# Mutating an antibody Fv against a Paenibacillus anti-anti-sigma factor

The most distinctive residue of this site on the Paenibacillus anti-anti-sigma factor was a helical glutamate, which the starting antibody's CDR-H2 loop cradled in backbone hydrogen bonds. All structures and outcomes here are predictions, with no measured affinities behind them.

Target sequence: MTKPNADQNPFTIINEQQDGIQIFRLTGTVGYGNVQQAKTVLREQQIKARYYVFDLLELAWIDSTGLGMLISFAKEVRTDRPNVAIAAGGELRELLEMAKLDLVFPLYSTAAEAVNGANTDEGDRPLPLDKY

Starting Fv: VH: EVKLVESGGGLVQPGGSLKLSCATSGFTFSEGNMYWVRQNSEKRLEWVAFIGFKGIIIFYADIVKGRFTISRDNAKNTLYLQMSRLKSEDTAMYYCTRLEFKILPDGSVAIYFVDWGQGTLVTVSA VL: DIQMTQTTSSLSASLGDRVTISCRASQDIIKSLNWYQQKPDGTVKLLIFYASRLHSGVPSRFSGSGSGTDYSLTISNLEQEDIATYFCQQSVILPWTFGGGTKLEIL

The predicted pose of the binder on its target:
């Protein structure tokens, strides 16, 4: 079965805030054909927050350009400590691990767990992007 | 040293089946993202199937979907390709390959076939 | 699907020459372009990934360049061991596709 082309599927990004944490919930497909639109939406929705969570649990697919979008976002908002996490499972979690984004971002099974992780000082968090 | 050794090729009639194996060593197979690529008689390289290191992501080329099944046995460090309902256009040298993802300093994600086996020949002929 | 075209299927050159092999994509592949060497015995090795990055252990006489849809592989100071077929391959959109190959022969 061929995964849908990102050019042919819409995406949505719904954001919310709690306790200084901005959560982006992605659905649809993000990739080569729509990644610039997705970047624009992220930029328009972004606020100054102490922590950011990408909730990918409802996302159907993401390709290498979409992964690059997540990395670029993290580089733009980075501080002296990790401040971006990802919630993902199933195929998307394997994809993130294949690309070694688990070494860049804390990965969680749910957005709630990611928010919990943002509220704790963790000694085992992945190193920030600028240290690779 | 990384080694990928394919086996199981041979001559088969149209409609027949074969199971290819790729025995691996020199890297941690359970972390390897594995791919089958074939080279036809015109020397063109075509992707066939992909399986992620946990076996959750599996993709097939449209021309083999429903006929081929990729699988892995991490305990045996072995990749497999079960081929069914073979057609003459499936005649090719089948290569086992390892796919690498790399995050680059500019944030881009590079993807490439870092290791290749020597291939096993499948001939589908009446 | 992204079509990868290597319009030169065969190329002859002399030892010590500088040769350039071209590869064109049917749409922008944003430098997600790899080069492979297939020796006459069928063995395949990665040479270059991400348009211009040299894989570990590959001689520095190999180099890659390009952006957008147009890419090239350059071999400086051609050696006998460079007799091979060279394939480009894009990795931006599934299915990841290969060029038709350029066979290099030494006169």
């Amino acid at each position: 079965m061929t995964k849908p082309n990102a050019d042919q599927n819409p995406f949505t990004i719904i954001n919310e805030q709690q306790d200084g944490i901005q959560i982006f919930r992605l659905t649809g497909t993000v990739g080569y054909g729509n990644v610039q639109q997705a970047k624009t939406v992220l930029r328009e929705q972004q606020i100054k927050a102490r922590y950011y969570v990408f909730d990918l649990l409802e996302l159907a697919w993401i390709d290498s350009t979409g992964l690059g979008m997540l990395i670029s976002f993290a580089k733009e908002v980075r501080t002296d400590r990790p401040n971006v996490a990802i919630a993902a499972g199933g195929e998307l979690r394997e994809l993130l691990e294949m690309a070694k984004l688990d070494l860049v971002f804390p990965l969680y099974s749910t957005a709630a767990e990611a928010v919990n992780g943002a509220n704790t000082d963790e000694g085992d968090r992945p190193l920030p992007l600028d240290k690779y | 040293e990384v080694k990928l050794v394919e086996s199981g090729g041979g001559l088969v009639q149209p409609g027949g089946s074969l199971k290819l194996s790729c025995a691996t060593s020199g890297f941690t197979f359970s972390e390897g993202n594995m791919y089958w690529v074939r080279q036809n008689s015109e020397k063109r390289l075509e992707w066939v199937a992909f399986i992620g290191f946990k076996g959750i992501i599996i993709f097939y080329a449209d021309i083999v979907k429903g006929r081929f099944t990729i699988s892995r046995d991490n305990a045996k460090n072995t990749l497999y390709l079960q081929m069914s309902r073979l057609k003459s256009e499936d005649t090719a040298m089948y290569y086992c390959t390892r796919l690498e993802f790399k995050i680059l300093p500019d944030g881009s994600v590079a993807i490439y076939f870092v290791d290749w086996g020597q291939g096993t020949l499948v001939t589908v002929s009446a | 699907d992204i079509q990868m075209t290597q319009t030169t299927s065969s190329l002859s050159a002399s030892l010590g020459d500088r040769v350039t092999i071209s590869c064109r994509a049917s749409q922008d592949i944003i430098k997600s372009l790899n080069w492979y060497q297939q020796k006459p015995d069928g063995t395949v090795k990665l040479l270059i990934f991400y348009a211009s990055r040299l894989h570990s252990g590959v001689p520095s006489r190999f180099s890659g360049s390009g952006s957008g849809t147009d890419y090239s592989l350059t071999i400086s100071n051609l050696e006998q061991e460079d007799i091979a077929t060279y394939f480009c391959q894009q990795s931006v959109i599934l299915p990841w596709t290969f060029g038709g190959g350029t066979k290099l022969e030494i006169l």

Binder residues carry a VH or VL label, and numbering runs sequentially along each chain instead of following an antibody scheme. That glutamate was target E94. Next to it, target M98 lay against VH N33, F50, F53 and F101, while CDR-H3 extended to target I71 and K75, and VL met target Y32. Each trial was built on and compared with the parent sequence, meaning the best design up to that point.

## CDR-H1 and CDR-H2 around target E94 and M98

Trial 1 made VH N33F/F59E, replacing an asparagine that rested on target M98 and a phenylalanine that lay against target W61. The pair was predicted to be tolerated, with no clear gain, and was not kept. VH F33 still touched target M98, although VH F50 no longer did. VH E59 traded the tryptophan for a salt bridge with target K3, but also sat near the like charge of target E91, and CDR-H2 lost some contact with target E94. Gains and losses may have cancelled.

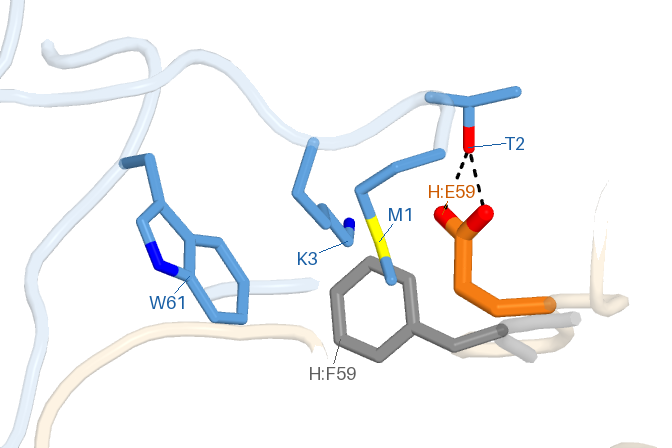
VH F59E beside target M1, T2, K3 and W61, with the old side chain in gray, the new one in orange and target residues in blue. These views use one predicted model apiece and draw its polar contacts as dashes; some don't hold up in repeat predictions, and the text doesn't count them.

In trial 2, VH G52S added a side chain where glycine had only grazed target E94 and M98. The modelled interaction got weaker. The serine hydrogen-bonded to target E94 and touched M98, but VH F53 lost its backbone bond to that glutamate, and VH I57 and F101 slipped off target W61 and L95, respectively. Making room for even a small side chain probably disturbed the neighbours.

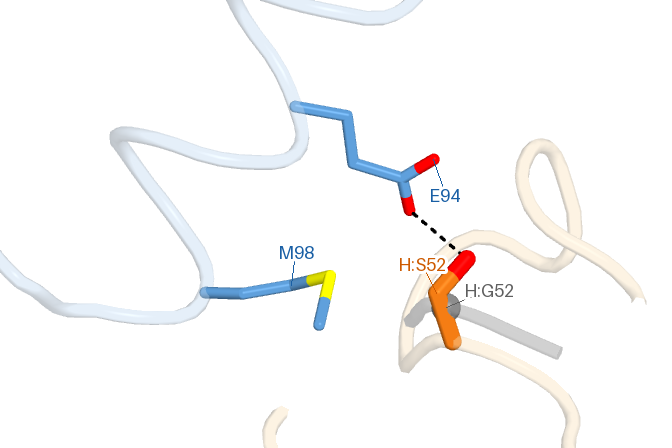
VH G52S with target E94 and M98.

Trial 3 tried VH G52N at the same glycine, on the edge of target E94 and M98. This variant ranked far lower. The complex could not be modelled reliably, so there were no new contacts to interpret. Together with the serine result, it suggested a tight space in which a larger side chain cost more.

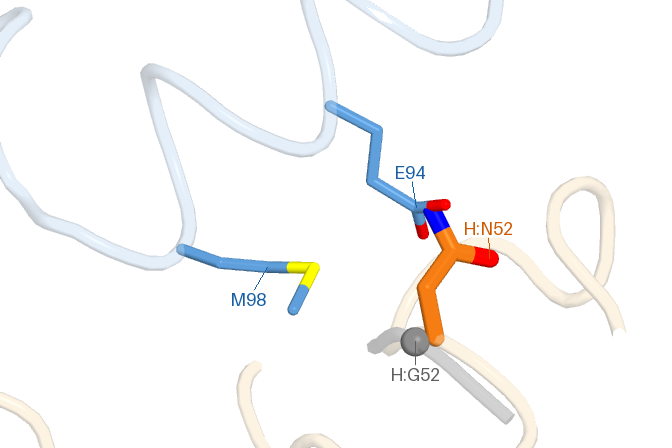
VH G52N laid onto the parent's pose, near target E94 and M98.

## CDR-H3 and the hydrophobic face of the target

Trial 4 combined VH F101T with VL S91Y. The phenylalanine had covered target L95, M98 and A99, whereas the serine had just brushed target S64. The combination was predicted to be severely damaging. The Fv adopted a different pose, with VH T101 hydrogen-bonding to the backbone of target A99 and touching target Y132, while VL Y91 remained marginal. Losing the aromatic ring was a plausible cause, though this trial alone could not separate the mutations.

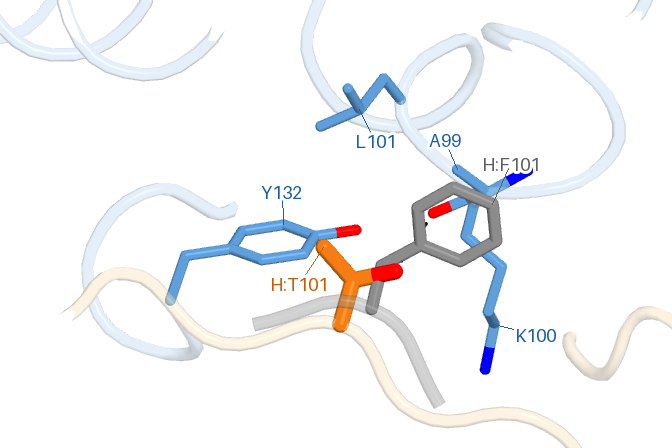
VH F101T with target A99, K100, L101 and Y132, with the old binder laid onto the new pose.

VH N33Q/G107E followed in trial 5, altering the asparagine on target M98 and a glycine that skimmed target G68, I71 and K75. The result was expected to be a much weaker binder. VH Q33 kept the methionine contact, and VH E107 lay against target I71, S72 and K75 without forming a salt bridge. Those contacts did not explain the drop. Crowding a carboxylate against the helix might have been costly, but the glutamine could also have been responsible.

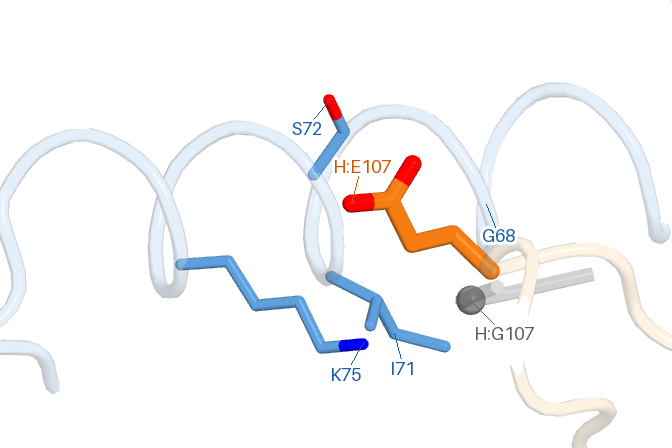
VH G107E next to target G68, I71, S72 and K75.

Trial 6 made VH F101T alone, removing the ring from target L95, M98 and A99. The modelled interaction again got much weaker. The pose changed here too, and the threonine again found target Y132 and the A99 backbone. This mutation was therefore sufficient for a large predicted loss, probably because a small polar side chain could not cover the hydrophobic patch.

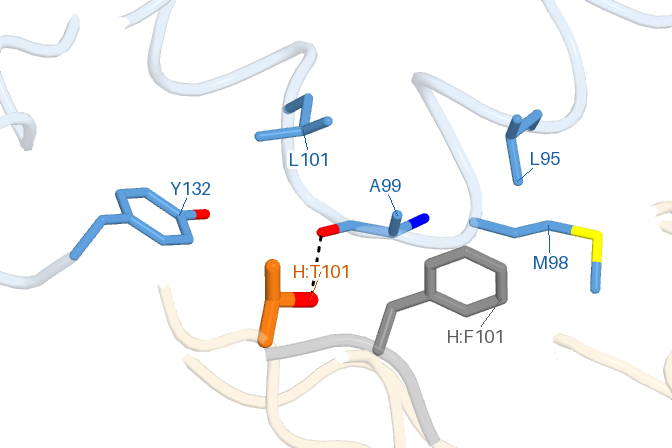
VH F101T among target L95, M98, A99, L101 and Y132.

## The CDR-H2 and CDR-H3 glycines, with CDR-L3

Trial 7 paired VH G55R with VL S91I. The glycine's backbone had hydrogen-bonded to target E94, and the serine had made only glancing contact with target S64. The design ranked far lower, and no dependable pose emerged. Arginine may have disrupted the loop around the glutamate, but its effect could not be told apart from the isoleucine's.

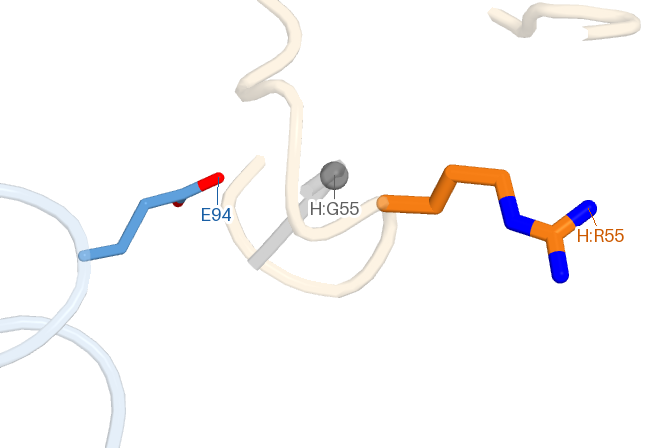
VH G55R laid onto the parent's pose, beside target E94.

Trial 8 introduced VH G107S, where glycine had scarcely reached target G68, I71 and K75. The mutation was predicted to be advantageous, and this variant became the parent sequence. The serine nestled against target I71 and S72 and hydrogen-bonded to S72 and K75. Its short, uncharged side chain seemed to suit the helix surface, reaching polar partners without displacing existing contacts.

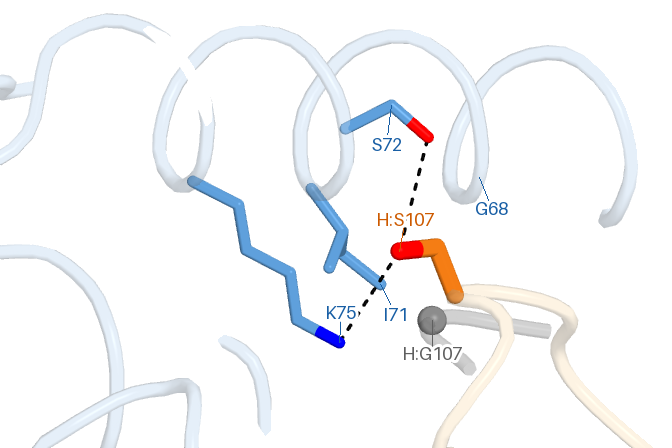
VH G107S with target G68, I71, S72 and K75.

In trial 9, VH G55P replaced the glycine whose backbone bonded to target E94. A far weaker binder was expected, and its placement on the target was uncertain. Proline has no amide hydrogen to donate and restricts backbone geometry, either of which could have spoiled the cradle around the carboxylate.

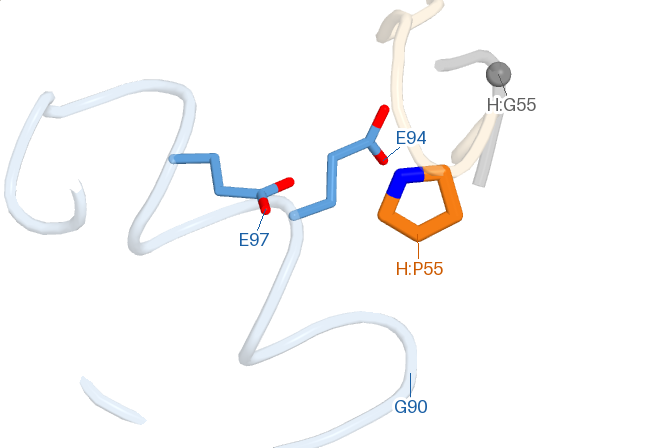
VH G55P laid onto the parent's pose, with target G90, E94 and E97.

Trial 10 joined VH G55S, at that same contact with target E94, to VL W96V, at a tryptophan with no consistent target contact. The modelled interaction got stronger, and both mutations entered the parent sequence alongside VH G107S. VH S55 preserved the backbone hydrogen bond, and VL V96 likewise had no stable partner on the target. Serine apparently fitted the loop, but the contacts did not account for the gain, and neither mutation could be credited alone.

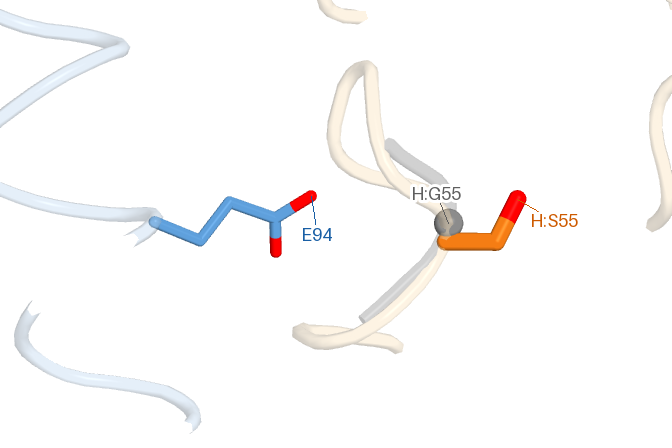
VH G55S beside target E94.

## VH contacts around target I71, K75 and M98

Trial 11 made VH V109I, enlarging a valine that rested on target S64. The ranking hardly moved, so the parent sequence stayed. The isoleucine met target L67 and I71 instead, while VH F101 lost touch with target L95. The new hydrophobic contacts may simply have offset those given up.

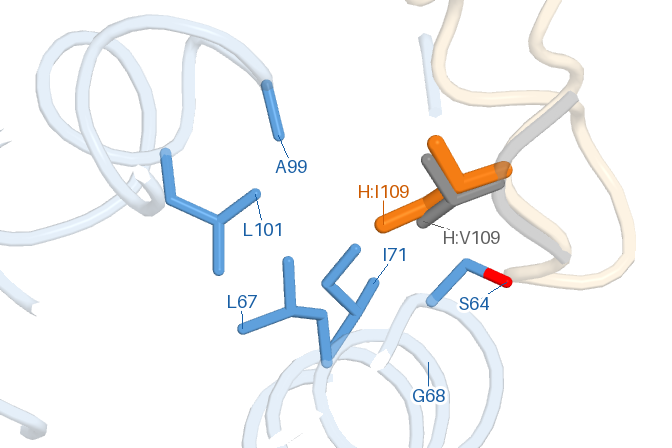
VH V109I among target S64, L67, G68, I71, A99 and L101.

With VH N33Y, trial 12 returned to the asparagine against target M98. It ranked lower than the parent sequence. Tyrosine still touched the methionine, as phenylalanine and glutamine had, so the contacts offered no clear explanation. None of these larger residues gained a new partner, suggesting that extra bulk had little to offer here, although only tyrosine was tested alone.

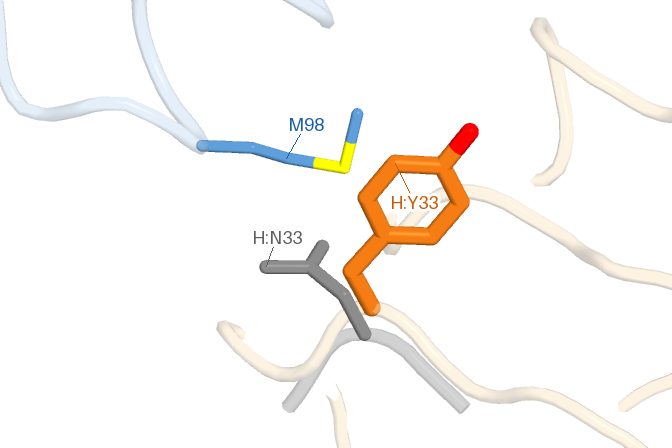
VH N33Y against target M98.

Trial 13 made VH S107W, replacing the serine that touched target I71 and hydrogen-bonded to S72 and K75. The change was predicted to be damaging. Tryptophan lay against target I71 and K75 but made neither hydrogen bond, and the backbone bond from VH P105 to target K75 also disappeared. A compact polar fit probably mattered more here than added surface, which was also consistent with the earlier glutamate variant.

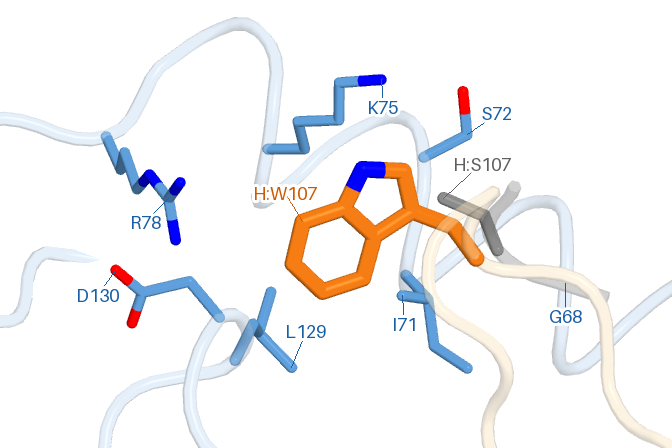
VH S107W with nearby target residues, including G68, I71, S72 and K75.

In trial 14, VH F50M exchanged one of the rings on target M98 for a flexible side chain. The modelled interaction was essentially unchanged, and the mutation was not carried forward. VH M50 only brushed target M98, which suggested that this ring contributed less than that of VH F101.

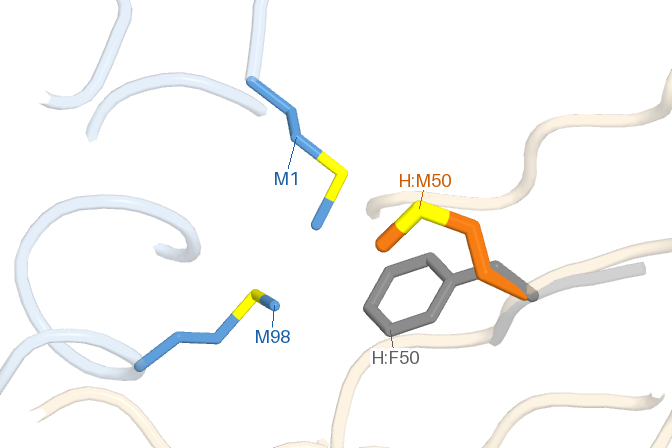
VH F50M near target M1 and M98.

Trial 15 made VH P105Y, at a proline whose backbone hydrogen-bonded to target K75. It was predicted to be tolerated but no better, leaving the parent sequence in place. Tyrosine retained the bond, presumably because a backbone carbonyl can accept it with either side chain attached.

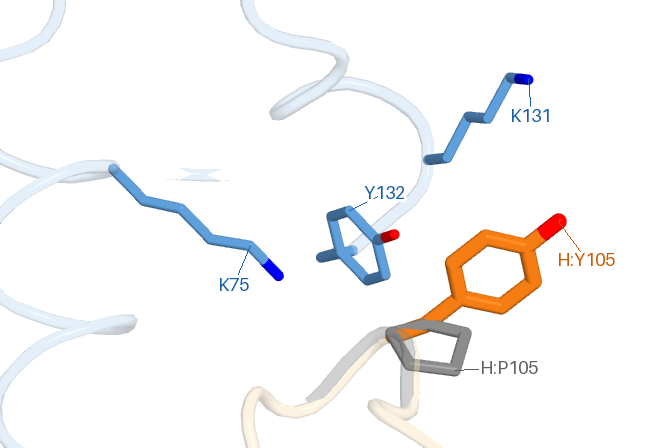
VH P105Y with target K75, K131 and Y132.

## The interface as a whole

The best design came from trial 10 and carried VH G55S/G107S and VL W96V. It ranked higher than the starting Fv, and its interface was predicted with confidence.

Final Fv: VH: EVKLVESGGGLVQPGGSLKLSCATSGFTFSEGNMYWVRQNSEKRLEWVAFIGFKSIIIFYADIVKGRFTISRDNAKNTLYLQMSRLKSEDTAMYYCTRLEFKILPDSSVAIYFVDWGQGTLVTVSA VL: DIQMTQTTSSLSASLGDRVTISCRASQDIIKSLNWYQQKPDGTVKLLIFYASRLHSGVPSRFSGSGSGTDYSLTISNLEQEDIATYFCQQSVILPVTFGGGTKLEIL

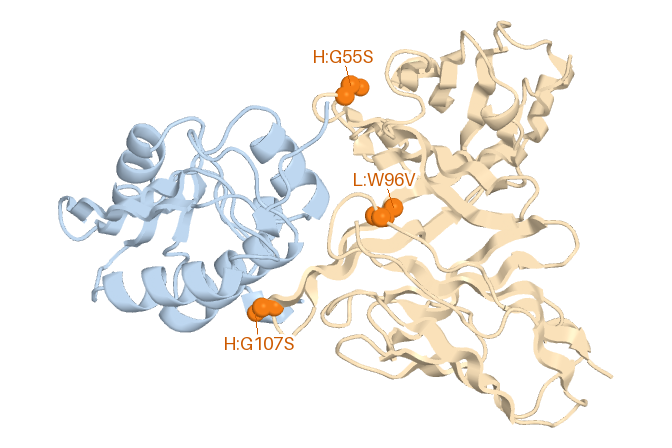
The final complex, with the target in pale blue, the binder in pale orange and the side chains of VH S55, VH S107 and VL V96 as orange spheres.

The predictions favored a binder that held target E94 with the backbone of VH residues 53 to 57, supported by a salt bridge from VH K54 to target E97. That loop fared best with glycine at VH 52 and a small residue at VH 55, where serine was advantageous in combination with VL W96V. They also favored phenylalanine over threonine at VH 101, covering target L95, M98 and A99, and a small, neutral hydrogen-bonding side chain at VH 107, facing target S72 and K75. VL contacts with target Y32 completed the modelled interface, though the residues making them were never mutated.

VH 50, 105 and 109 each tolerated the one substitution tried, without predicted benefit. The changes to avoid, according to the predictions, were a side chain at VH 52, proline and possibly arginine at VH 55, a small polar residue at VH 101, tyrosine at VH 33, and tryptophan or possibly glutamate at VH 107.